Designing a nanobody against a bacterial tetratricopeptide repeat protein

The starting design is a 123-residue nanobody (VHH) that rests its CDR2 and CDR3 loops against a mostly helical surface of its target, a bacterial tetratricopeptide repeat protein.

Target sequence: MNFEAFTNSLSQAVPSKELSVYLQSLWYDGKGDWNKAHTIIQDMEDETGSWIHAYLHRKEGDKWNANYWYTRASKSMPHYDLEQEWEEIVKALL

Starting nanobody: QVQLVESGGGLVQAGGSLRLSCAASGRTSSISTMAWFRQAPGKEREFVAAVTRRGRTNYADSVKGRFTISRDNAKNTVFLQMNSLKPEDTAVYYCAAREKFSLAVEEEDFDYWGQGTQVTVSS

This is the structural model for those sequences.
């Protein structure tokens, strides 16, 4: 699935079951369901899960918590906007 | 702290065209998405079109192919080009804006609203 197809799928009621758990989290976030996105990823302890977790906390404005998770993801908080970061994470995982 | 002002509404014959504008002022650097909604008399307000800061667009099915949303980030202005207008397009058109990034188009996801501009399409 390419990025355009992933973005177009947001018009559907649920994400494709073939998407990774990481991509399912980003799918719900793109659809505006922050709580579902966070629930899906909150127990993921790897660098990828930590990156999505950090992004979600940056989105809600919790910079301290976001920075904690960026550090666990071996990254720093971006200076570019959330739409660009969402796109970056999705493309990295497709 | 964001104000939205619509302009360009009016009376037009069916099959005609109108171009709506919405200028944002105030804390405009925080705006991620701008959108148009419309409300016909006695009906619920409905989504028409949205555009993100990066230019990603979304349209209601009822207006696809007839309406085009565009955005000038330097002027913090969103436009709605409405072609092939029908009497059922008659409504008050509202400009809306949101701070947090989302591709969702529900009314409750938008933080700021204009006063609306009347569009009337006569048969």
């Amino acid at each position: 699935m390419n990025f355009e197809a992933f973005t177009n799928s947001l018009s559907q009621a649920v994400p494709s079951k073939e998407l990774s758990v990481y991509l399912q989290s980003l799918w719900y976030d793109g659809k505006g369901d922050w709580n579902k996105a966070h629930t899906i990823i909150q127990d993921m302890e790897d660098e990828t899960g930590s990156w999505i977790h950090a992004y979600l906390h940056r989105k809600e404005g919790d910079k301290w918590n976001a920075n904690y998770w960026y550090t666990r993801a071996s990254k720093s908080m971006p200076h570019y906007d959330l739409e660009q970061e969402w796109e970056e994470i999705v493309k990295a995982l497709l | 702290q964001v104000q939205l002002v619509e302009s360009g509404g009016g009376l037009v014959q069916a099959g005609g065209s109108l171009r709506l504008s919405c200028a944002a002022s105030g804390r405009t650097s925080s705006i991620s998405t701008m959108a148009w909604f419309r409300q016909a008399p006695g009906k619920e307000r409905e989504f028409v079109a949205a555009v993100t800061r990066r230019g990603r667009t979304n349209y209601a099915d009822s207006v696809k192919g007839r309406f085009t949303i565009s955005r000038d980030n330097a002027k913090n202005t969103v436009f709605l080009q409405m072609n092939s207008l029908k009497p059922e397009d008659t409504a008050v058109y509202y400009c809306a804006a949101r701070e947090k990034f989302s591709l969702a188009v529900e009314e409750e996801d938008f933080d700021y609203w204009g006063q609306g501009t009347q569009v009337t399409v006569s048969s």

Every structure and binding outcome here comes from computation, with nothing measured. Numbering runs sequentially along each chain rather than by an antibody scheme, and residues belong to the nanobody unless marked as the target's.

In CDR2, Thr52 hydrogen-bonds to target Glu83. Arg54 lies against target Glu83 and Gln84, hydrogen-bonding to the latter, while Arg56 touches target Phe3 and forms salt bridges with target Glu83 and Glu87. In CDR3, Phe101 sits against target Leu82, Glu83 and Trp86, and its backbone hydrogen-bonds to target Lys59. Leu103 meets target Leu10 and Trp86 and shares a backbone-to-backbone hydrogen bond with target Gly30.

Each candidate is made from, and compared with, the parent sequence, meaning the best design so far.

1. Q: Would one expect the Thr52→Ile candidate to be a poorer predicted binder than the parent sequence? A: Yes, weaker binding is predicted. Thr52 both touches and hydrogen-bonds to target Glu83. Isoleucine is similarly branched but has no hydroxyl to offer the carboxylate. That may explain the decline, although this candidate cannot be placed reliably on the target. Thr52 stays.

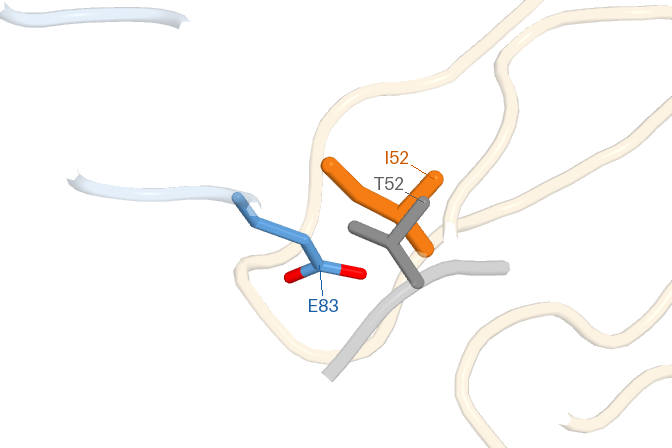
Thr52→Ile beside target Glu83, with the old side chain in gray, the new one in orange and the target residue in blue. These views use one predicted model apiece and draw its polar contacts as dashes; the text follows the consensus of the predictions, so the two can differ.

2. Q: Where does Leu103→Tyr belong: predicted stronger binder, weaker binder, or no change? A: Predicted stronger binder. Tyrosine keeps leucine's contacts with target Leu10 and Trp86 and the backbone bond to target Gly30, and now also lies against that glycine. Elsewhere, the Arg54 backbone gains a hydrogen bond to target Glu83. A broad ring probably covers this largely nonpolar patch more fully, since glycine leaves room for a close approach. This candidate becomes the parent sequence.

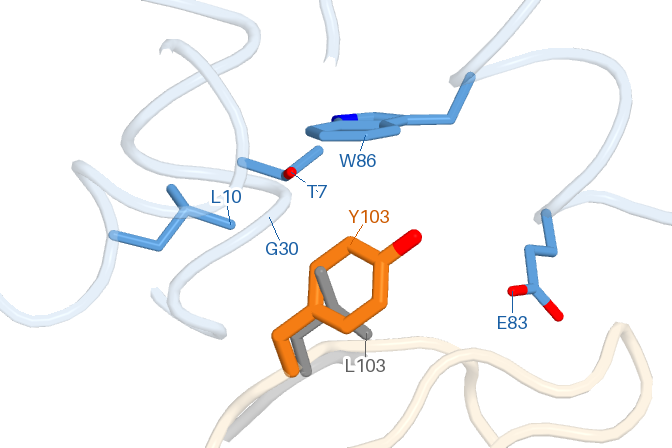
Leu103→Tyr among target Thr7, Leu10, Gly30, Glu83 and Trp86.

3. Q: Is any binding benefit predicted from Arg53→Lys, Arg54→Leu and Ser102→His together? A: Yes, a predicted benefit. Position 53 only grazes target Asp81 and Glu83, before and after. Leu54 gives up the salt bridge that the parent's arginine makes with target Glu87, but still rests on target Glu83 and Gln84. His102 settles against target Gly32, a loop residue that serine only brushes, and Tyr103 gains a hydrogen bond to target Glu83. A closer CDR3 fit may outweigh the lost charge pair, though no single substitution can take the credit. All three are carried forward.

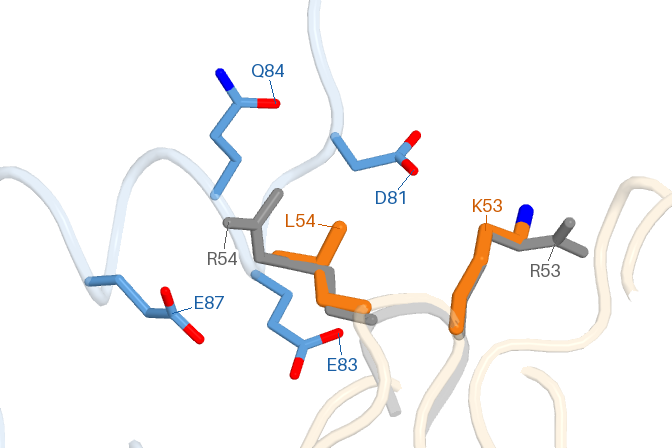
Arg54→Leu and Arg53→Lys near target Asp81, Glu83, Gln84 and Glu87.

4. Q: Is Lys100→Glu with Asp109→Ala expected to weaken binding? A: No, better binding is expected. Lys100 hardly meets target Lys59, whereas Glu100 lies against it, plausibly replacing repulsion between like charges with attraction. Tyr103 also gains packing against target Glu83. Position 109 has no lasting target contact in either form, but an indirect contribution cannot be excluded. Both substitutions join the parent sequence.

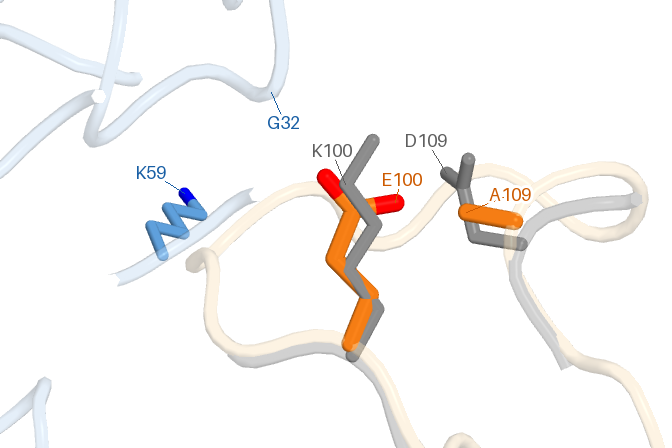
Lys100→Glu and Asp109→Ala, shown with target Gly32 and Lys59.

5. Q: Does His102→Tyr with Tyr103→Leu sort as a predicted stronger binder, weaker binder, or no change? A: A much weaker binder, by prediction. Tyr102 extends histidine's contact with target Gly32 to target Gly30 and Lys31, and Ala104 now meets that lysine too. Leu103, however, loses the packing against target Gly30 and Glu83 and the hydrogen bond to the latter. Candidate 2 suggests that returning to leucine accounts for part of the cost. Neither substitution is kept.

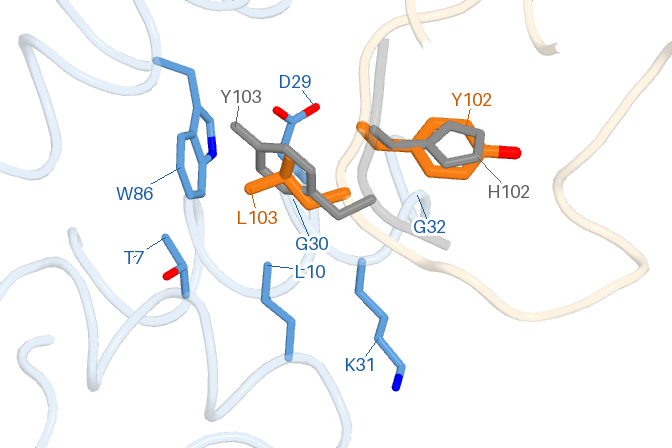
Tyr103→Leu and His102→Tyr near target Leu10, Gly30, Lys31, Gly32 and Trp86.

6. Q: Any predicted binding benefit from Phe101→Ile? A: None; it is predicted to be a large liability. The parent's ring spans target Leu82, Glu83 and Trp86. Isoleucine is also hydrophobic, but it is shorter and branches near the backbone, so it probably cannot fill the same space. No dependable bound structure emerges to test that idea. Phe101 stays.

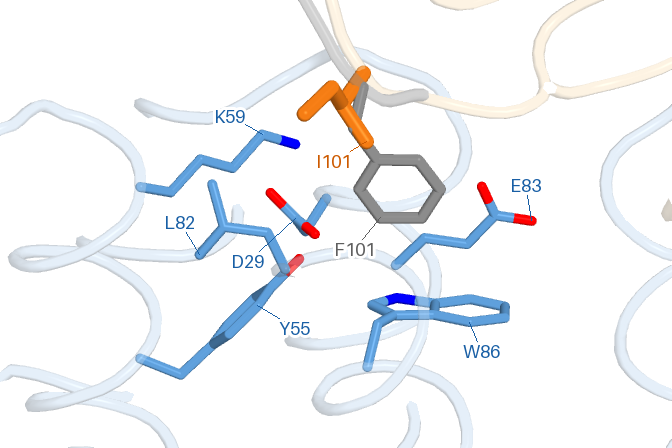
Phe101→Ile with target Tyr55, Lys59, Leu82, Glu83 and Trp86.

7. Q: Is poorer binding predicted from Leu54→Met with Phe101→Leu? A: Yes, far poorer binding is predicted. Met54 trades contact with target Gln84 for target Asp81 and makes a backbone hydrogen bond to target Glu83. Leu101 no longer reaches target Trp86, and Tyr103 loses its hydrogen bond to target Glu83. His102 now touches target Lys31 and Glu106 forms a salt bridge with it, apparently without making up the loss. This pair alone cannot show which substitution is responsible, and both are dropped.

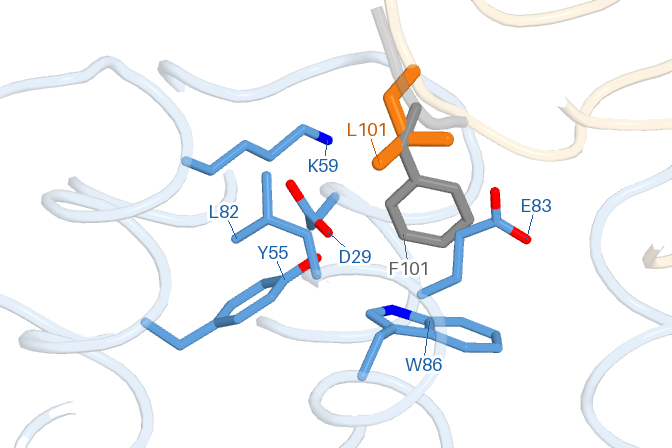
Phe101→Leu with target Lys59, Leu82, Glu83 and Trp86.

8. Q: Which prediction fits Lys53→Asn, Leu54→Arg and Glu100→Asp together: stronger binder, weaker binder, or no change? A: A much weaker predicted binder. Position 53 remains at the fringe, and Arg54 keeps leucine's contacts while adding a hydrogen bond to target Gln84. Asp100 retains the negative charge but loses steady contact with target Lys59. Being one carbon shorter than glutamate, it may lack the reach, although the three effects cannot be separated. The parent sequence stands.

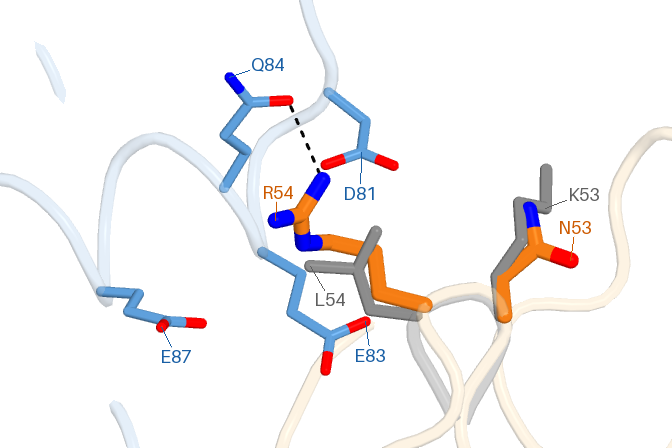
Leu54→Arg and Lys53→Asn near target Asp81, Glu83, Gln84 and Glu87.

9. Q: Does Phe101→Leu alone bring any predicted benefit? A: None; it is a large predicted liability. Leucine keeps the backbone bond to target Lys59 and the contacts with target Leu82 and Glu83, but loses target Trp86. As in candidate 7, Tyr103 loses its hydrogen bond to target Glu83, while His102 and Glu106 engage target Lys31. This substitution is thus enough for a steep decline, perhaps because the ring also helps position its CDR3 neighbours. It is discarded.

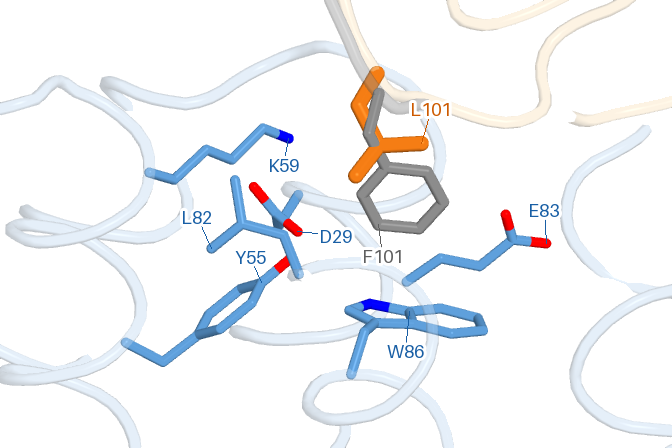
Phe101→Leu among target Asp29, Tyr55, Lys59, Leu82, Glu83 and Trp86.

10. Q: Is the Phe101→Met candidate expected to bind less well than the parent sequence? A: Yes, weaker binding is expected, though the drop is smaller than with leucine. Methionine keeps the backbone bond to target Lys59 and touches target Glu83 and Trp86, but loses target Leu82. Its long, flexible chain may soften the loss by still reaching the tryptophan. Phe101 is retained.

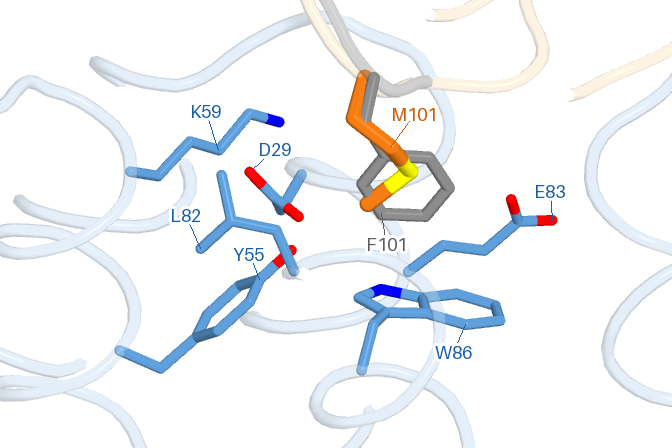
Phe101→Met with target Lys59, Leu82, Glu83 and Trp86.

11. Q: Is Arg56→Ile with Phe101→Leu modelled as stronger, weaker, or unchanged in binding? A: It is modelled as far weaker. Ile56 touches target Phe3, Thr7, Glu83 and Trp86 but forfeits arginine's salt bridge with target Glu87. The nanobody shifts, bringing Asn58 to target Thr7 and Asn8, and Tyr59 to target Asn8. Leu101 again misses target Trp86, and Tyr103 loses its hydrogen bond to target Glu83. Because Leu101 is so costly alone, the effect of Ile56 remains unclear. Neither is kept.

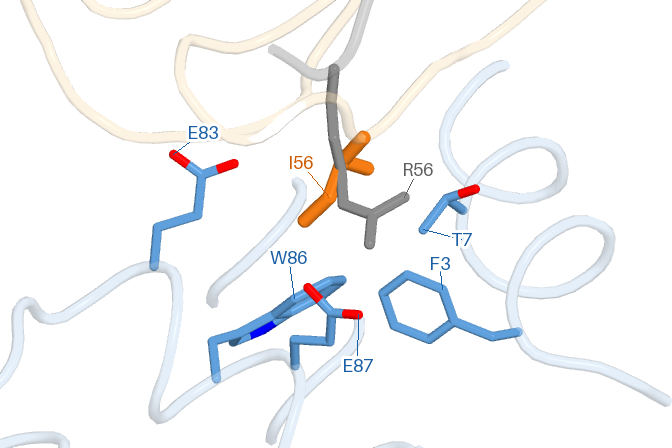
Arg56→Ile near target Phe3, Thr7, Glu83, Trp86 and Glu87.

12. Q: Any computed binding benefit from Lys53→Arg, His102→Tyr and Tyr103→Phe? A: None; together they are a large computed liability. Arg53 gains a salt bridge with target Asp81, and Tyr102 adds contact with target Lys31. Phe103 still covers target Leu10, Gly30 and Trp86, but neither touches nor hydrogen-bonds to target Glu83. This suggests a role for the hydroxyl of Tyr103, although the other substitutions may share the blame. The parent sequence is unchanged.

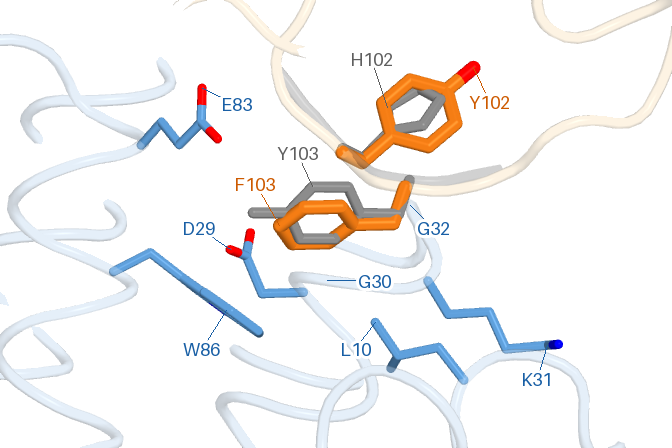
Tyr103→Phe and His102→Tyr with target Leu10, Gly30, Lys31, Gly32, Glu83 and Trp86.

13. Q: Is weaker binding expected from Tyr103→Ser? A: Yes, much weaker binding is predicted. Tyrosine spans target Leu10, Gly30, Glu83 and Trp86. Serine has a hydroxyl too, but presumably lacks both the bulk to cover that patch and the length to reach the glutamate. The candidate's placement is too uncertain to assign new contacts. Tyr103 stays.

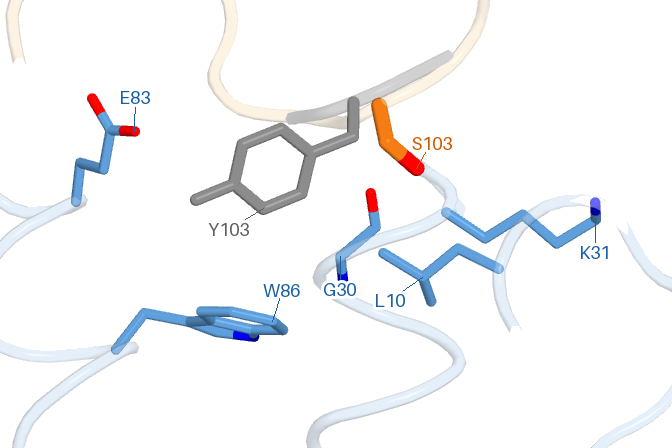
Tyr103→Ser, laid onto the parent's pose, with target Leu10, Gly30, Glu83 and Trp86.

14. Q: Which bin takes Tyr103→Gln: predicted stronger binder, weaker binder, or no change? A: Predicted weaker binder, by a wide margin. Glutamine keeps target Leu10 and the backbone bond to target Gly30, but loses tyrosine's other contacts. Phe101 also comes away from target Leu82. A flexible polar chain seems a poor replacement for a flat ring here, and it is not carried forward.

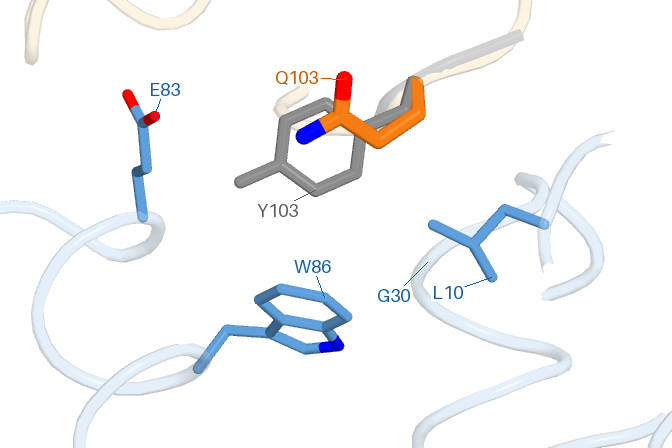
Tyr103→Gln with target Leu10, Gly30, Glu83 and Trp86.

15. Q: Is a binding benefit expected from Lys53→Arg with Phe101→Val? A: No, the pair is expected to be a serious liability. Arg53, like lysine, only skims target Asp81 and Glu83. Val101 keeps target Leu82 and Glu83 but falls short of target Trp86, and His102 takes over from Tyr103 in packing against target Gly30. The resemblance to candidate 9 points toward valine as the cause, without isolating it. Both substitutions are dropped.

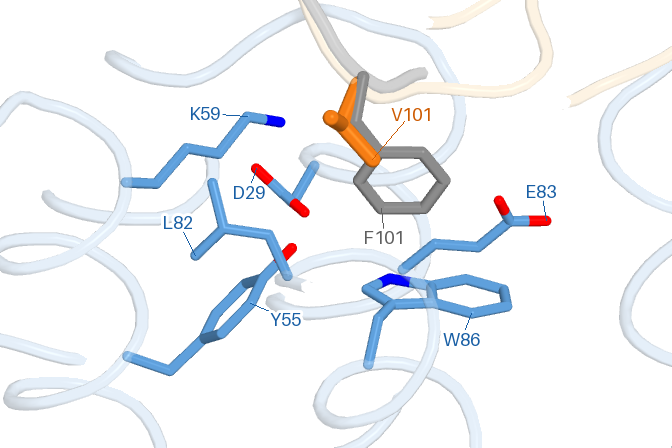
Phe101→Val with target Lys59, Leu82, Glu83 and Trp86.

16. Q: Is the candidate with Arg56→Leu and Phe101→Pro predicted to bind less well than the parent sequence? A: Yes, far weaker binding is expected. No trustworthy arrangement of the complex emerges, so any explanation rests on chemistry. Leucine cannot reproduce the salt bridge from Arg56 to target Glu87, while proline removes the aromatic ring beside target Trp86 and constrains the CDR3 backbone. Either could matter, and neither is kept.

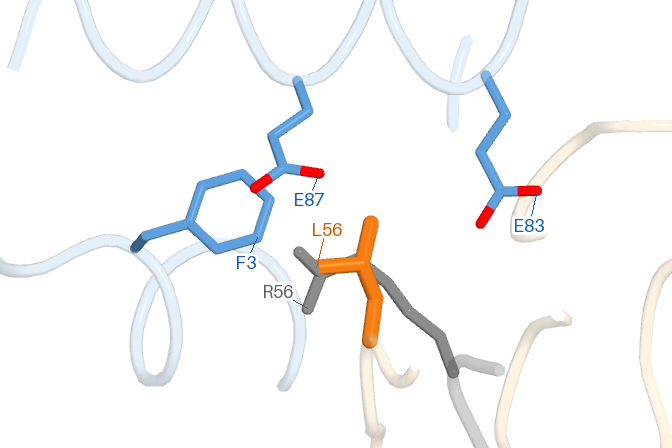
Arg56→Leu near target Phe3, Glu83 and Glu87.

17. Q: How does Gly55→Arg with His102→Tyr sort in predicted binding: stronger, weaker, or no change? A: It is predicted to be much weaker. Position 55 makes no sustained target contact either way. Tyr102 keeps target Gly32 and adds target Lys31, while Tyr103 stops packing against target Glu83. These small changes do not readily explain so large a drop; losing glycine's flexibility in CDR2 or crowding CDR3 might contribute. The parent sequence stands.

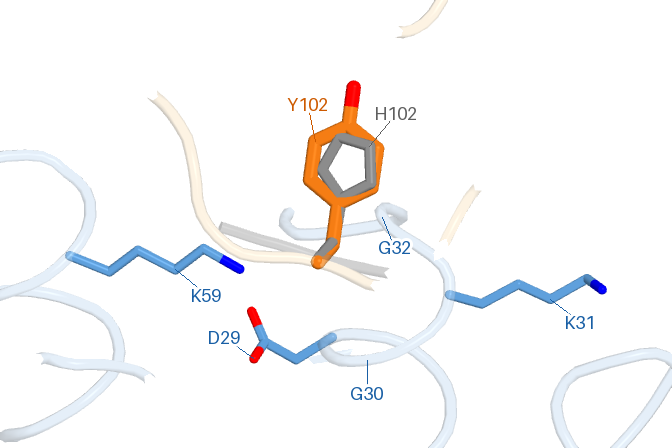
His102→Tyr near target Asp29, Gly30, Lys31, Gly32 and Lys59.

18. Q: Any predicted benefit from Arg56→Asn, Phe101→Tyr and Tyr103→Val? A: None; the combination is a large predicted liability. Asparagine removes the charge that pairs with target Glu87, tyrosine adds a hydroxyl to the ring beside target Leu82 and Trp86, and valine removes the ring that spans target Leu10 and Glu83. With no reliable bound structure, the new contacts and individual costs are unknown. All three are discarded.

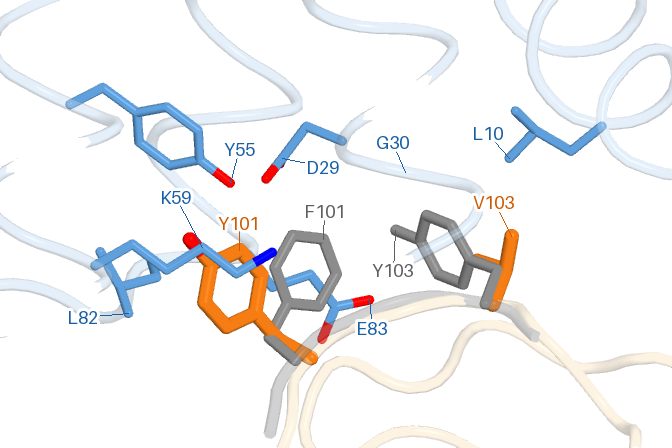
Phe101→Tyr and Tyr103→Val, laid onto the parent's pose, with target Leu10, Gly30, Lys59, Leu82 and Glu83.

19. Q: Is Ala104→Tyr expected to weaken binding? A: Yes, much weaker binding is predicted. Both side chains only brush target Gly30 and Lys31, so the added bulk gains no firm contact, and Tyr103 loses its packing against target Glu83. The larger residue may disturb the loop, though the contacts explain the size of the decline poorly. Ala104 stays.

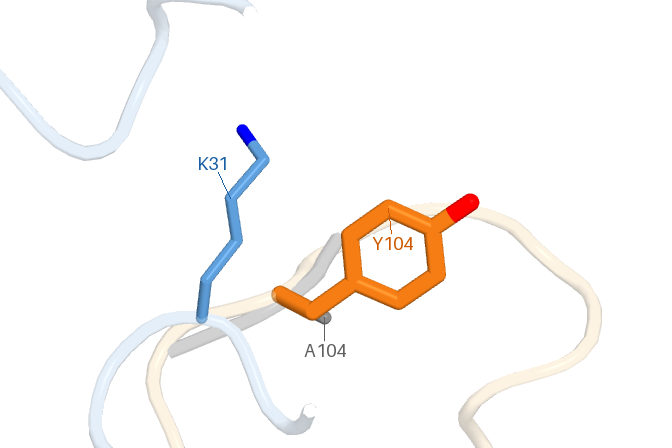
Ala104→Tyr beside target Lys31.

The best design overall is candidate 4, which carries Arg53→Lys, Arg54→Leu, Lys100→Glu, Ser102→His, Leu103→Tyr and Asp109→Ala. It is predicted to bind far better than the starting nanobody, and its interface is modelled with confidence.

Final nanobody: QVQLVESGGGLVQAGGSLRLSCAASGRTSSISTMAWFRQAPGKEREFVAAVTKLGRTNYADSVKGRFTISRDNAKNTVFLQMNSLKPEDTAVYYCAAREEFHYAVEEEAFDYWGQGTQVTVSS

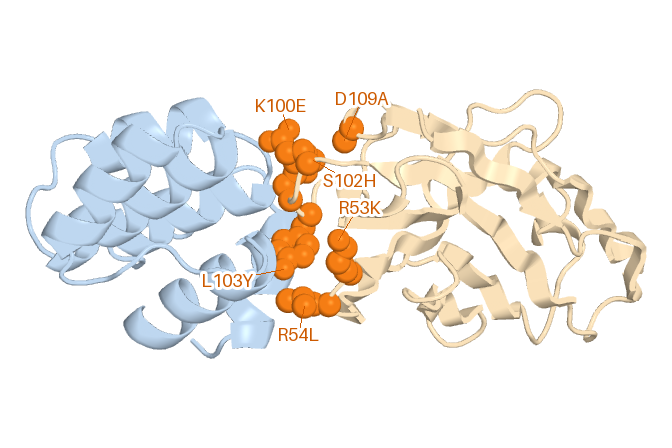
The final complex, with the target in pale blue, the nanobody in pale orange and side chains that differ from the start as orange spheres.

Against this target, the predictions favor two aromatic CDR3 side chains gathered around target Trp86 and Glu83. Phenylalanine at 101 reaches both target Leu82 and Trp86, while tyrosine at 103 covers target Leu10, Gly30 and Trp86 and hydrogen-bonds to target Glu83. Their backbones bond to target Lys59 and Gly30, respectively. In CDR2, the predictions prefer threonine to isoleucine at 52, probably for its hydrogen bond to target Glu83.

The other preferences are less certain because they come from combined substitutions: glutamate at 100 beside target Lys59, histidine at 102 against target Gly32, leucine at 54 over target Glu83 and Gln84, and arginine at 56 pairing with target Glu87.

The predictions disfavor nonaromatic replacements at 101 or 103 and a bulky tyrosine at 104. Tyrosine at 102 also merits caution, as every candidate carrying it fares much worse, although it is never tried alone. Extra contacts at the rim, such as those with target Lys31, do not rescue predicted binding when the central aromatic contacts are lost.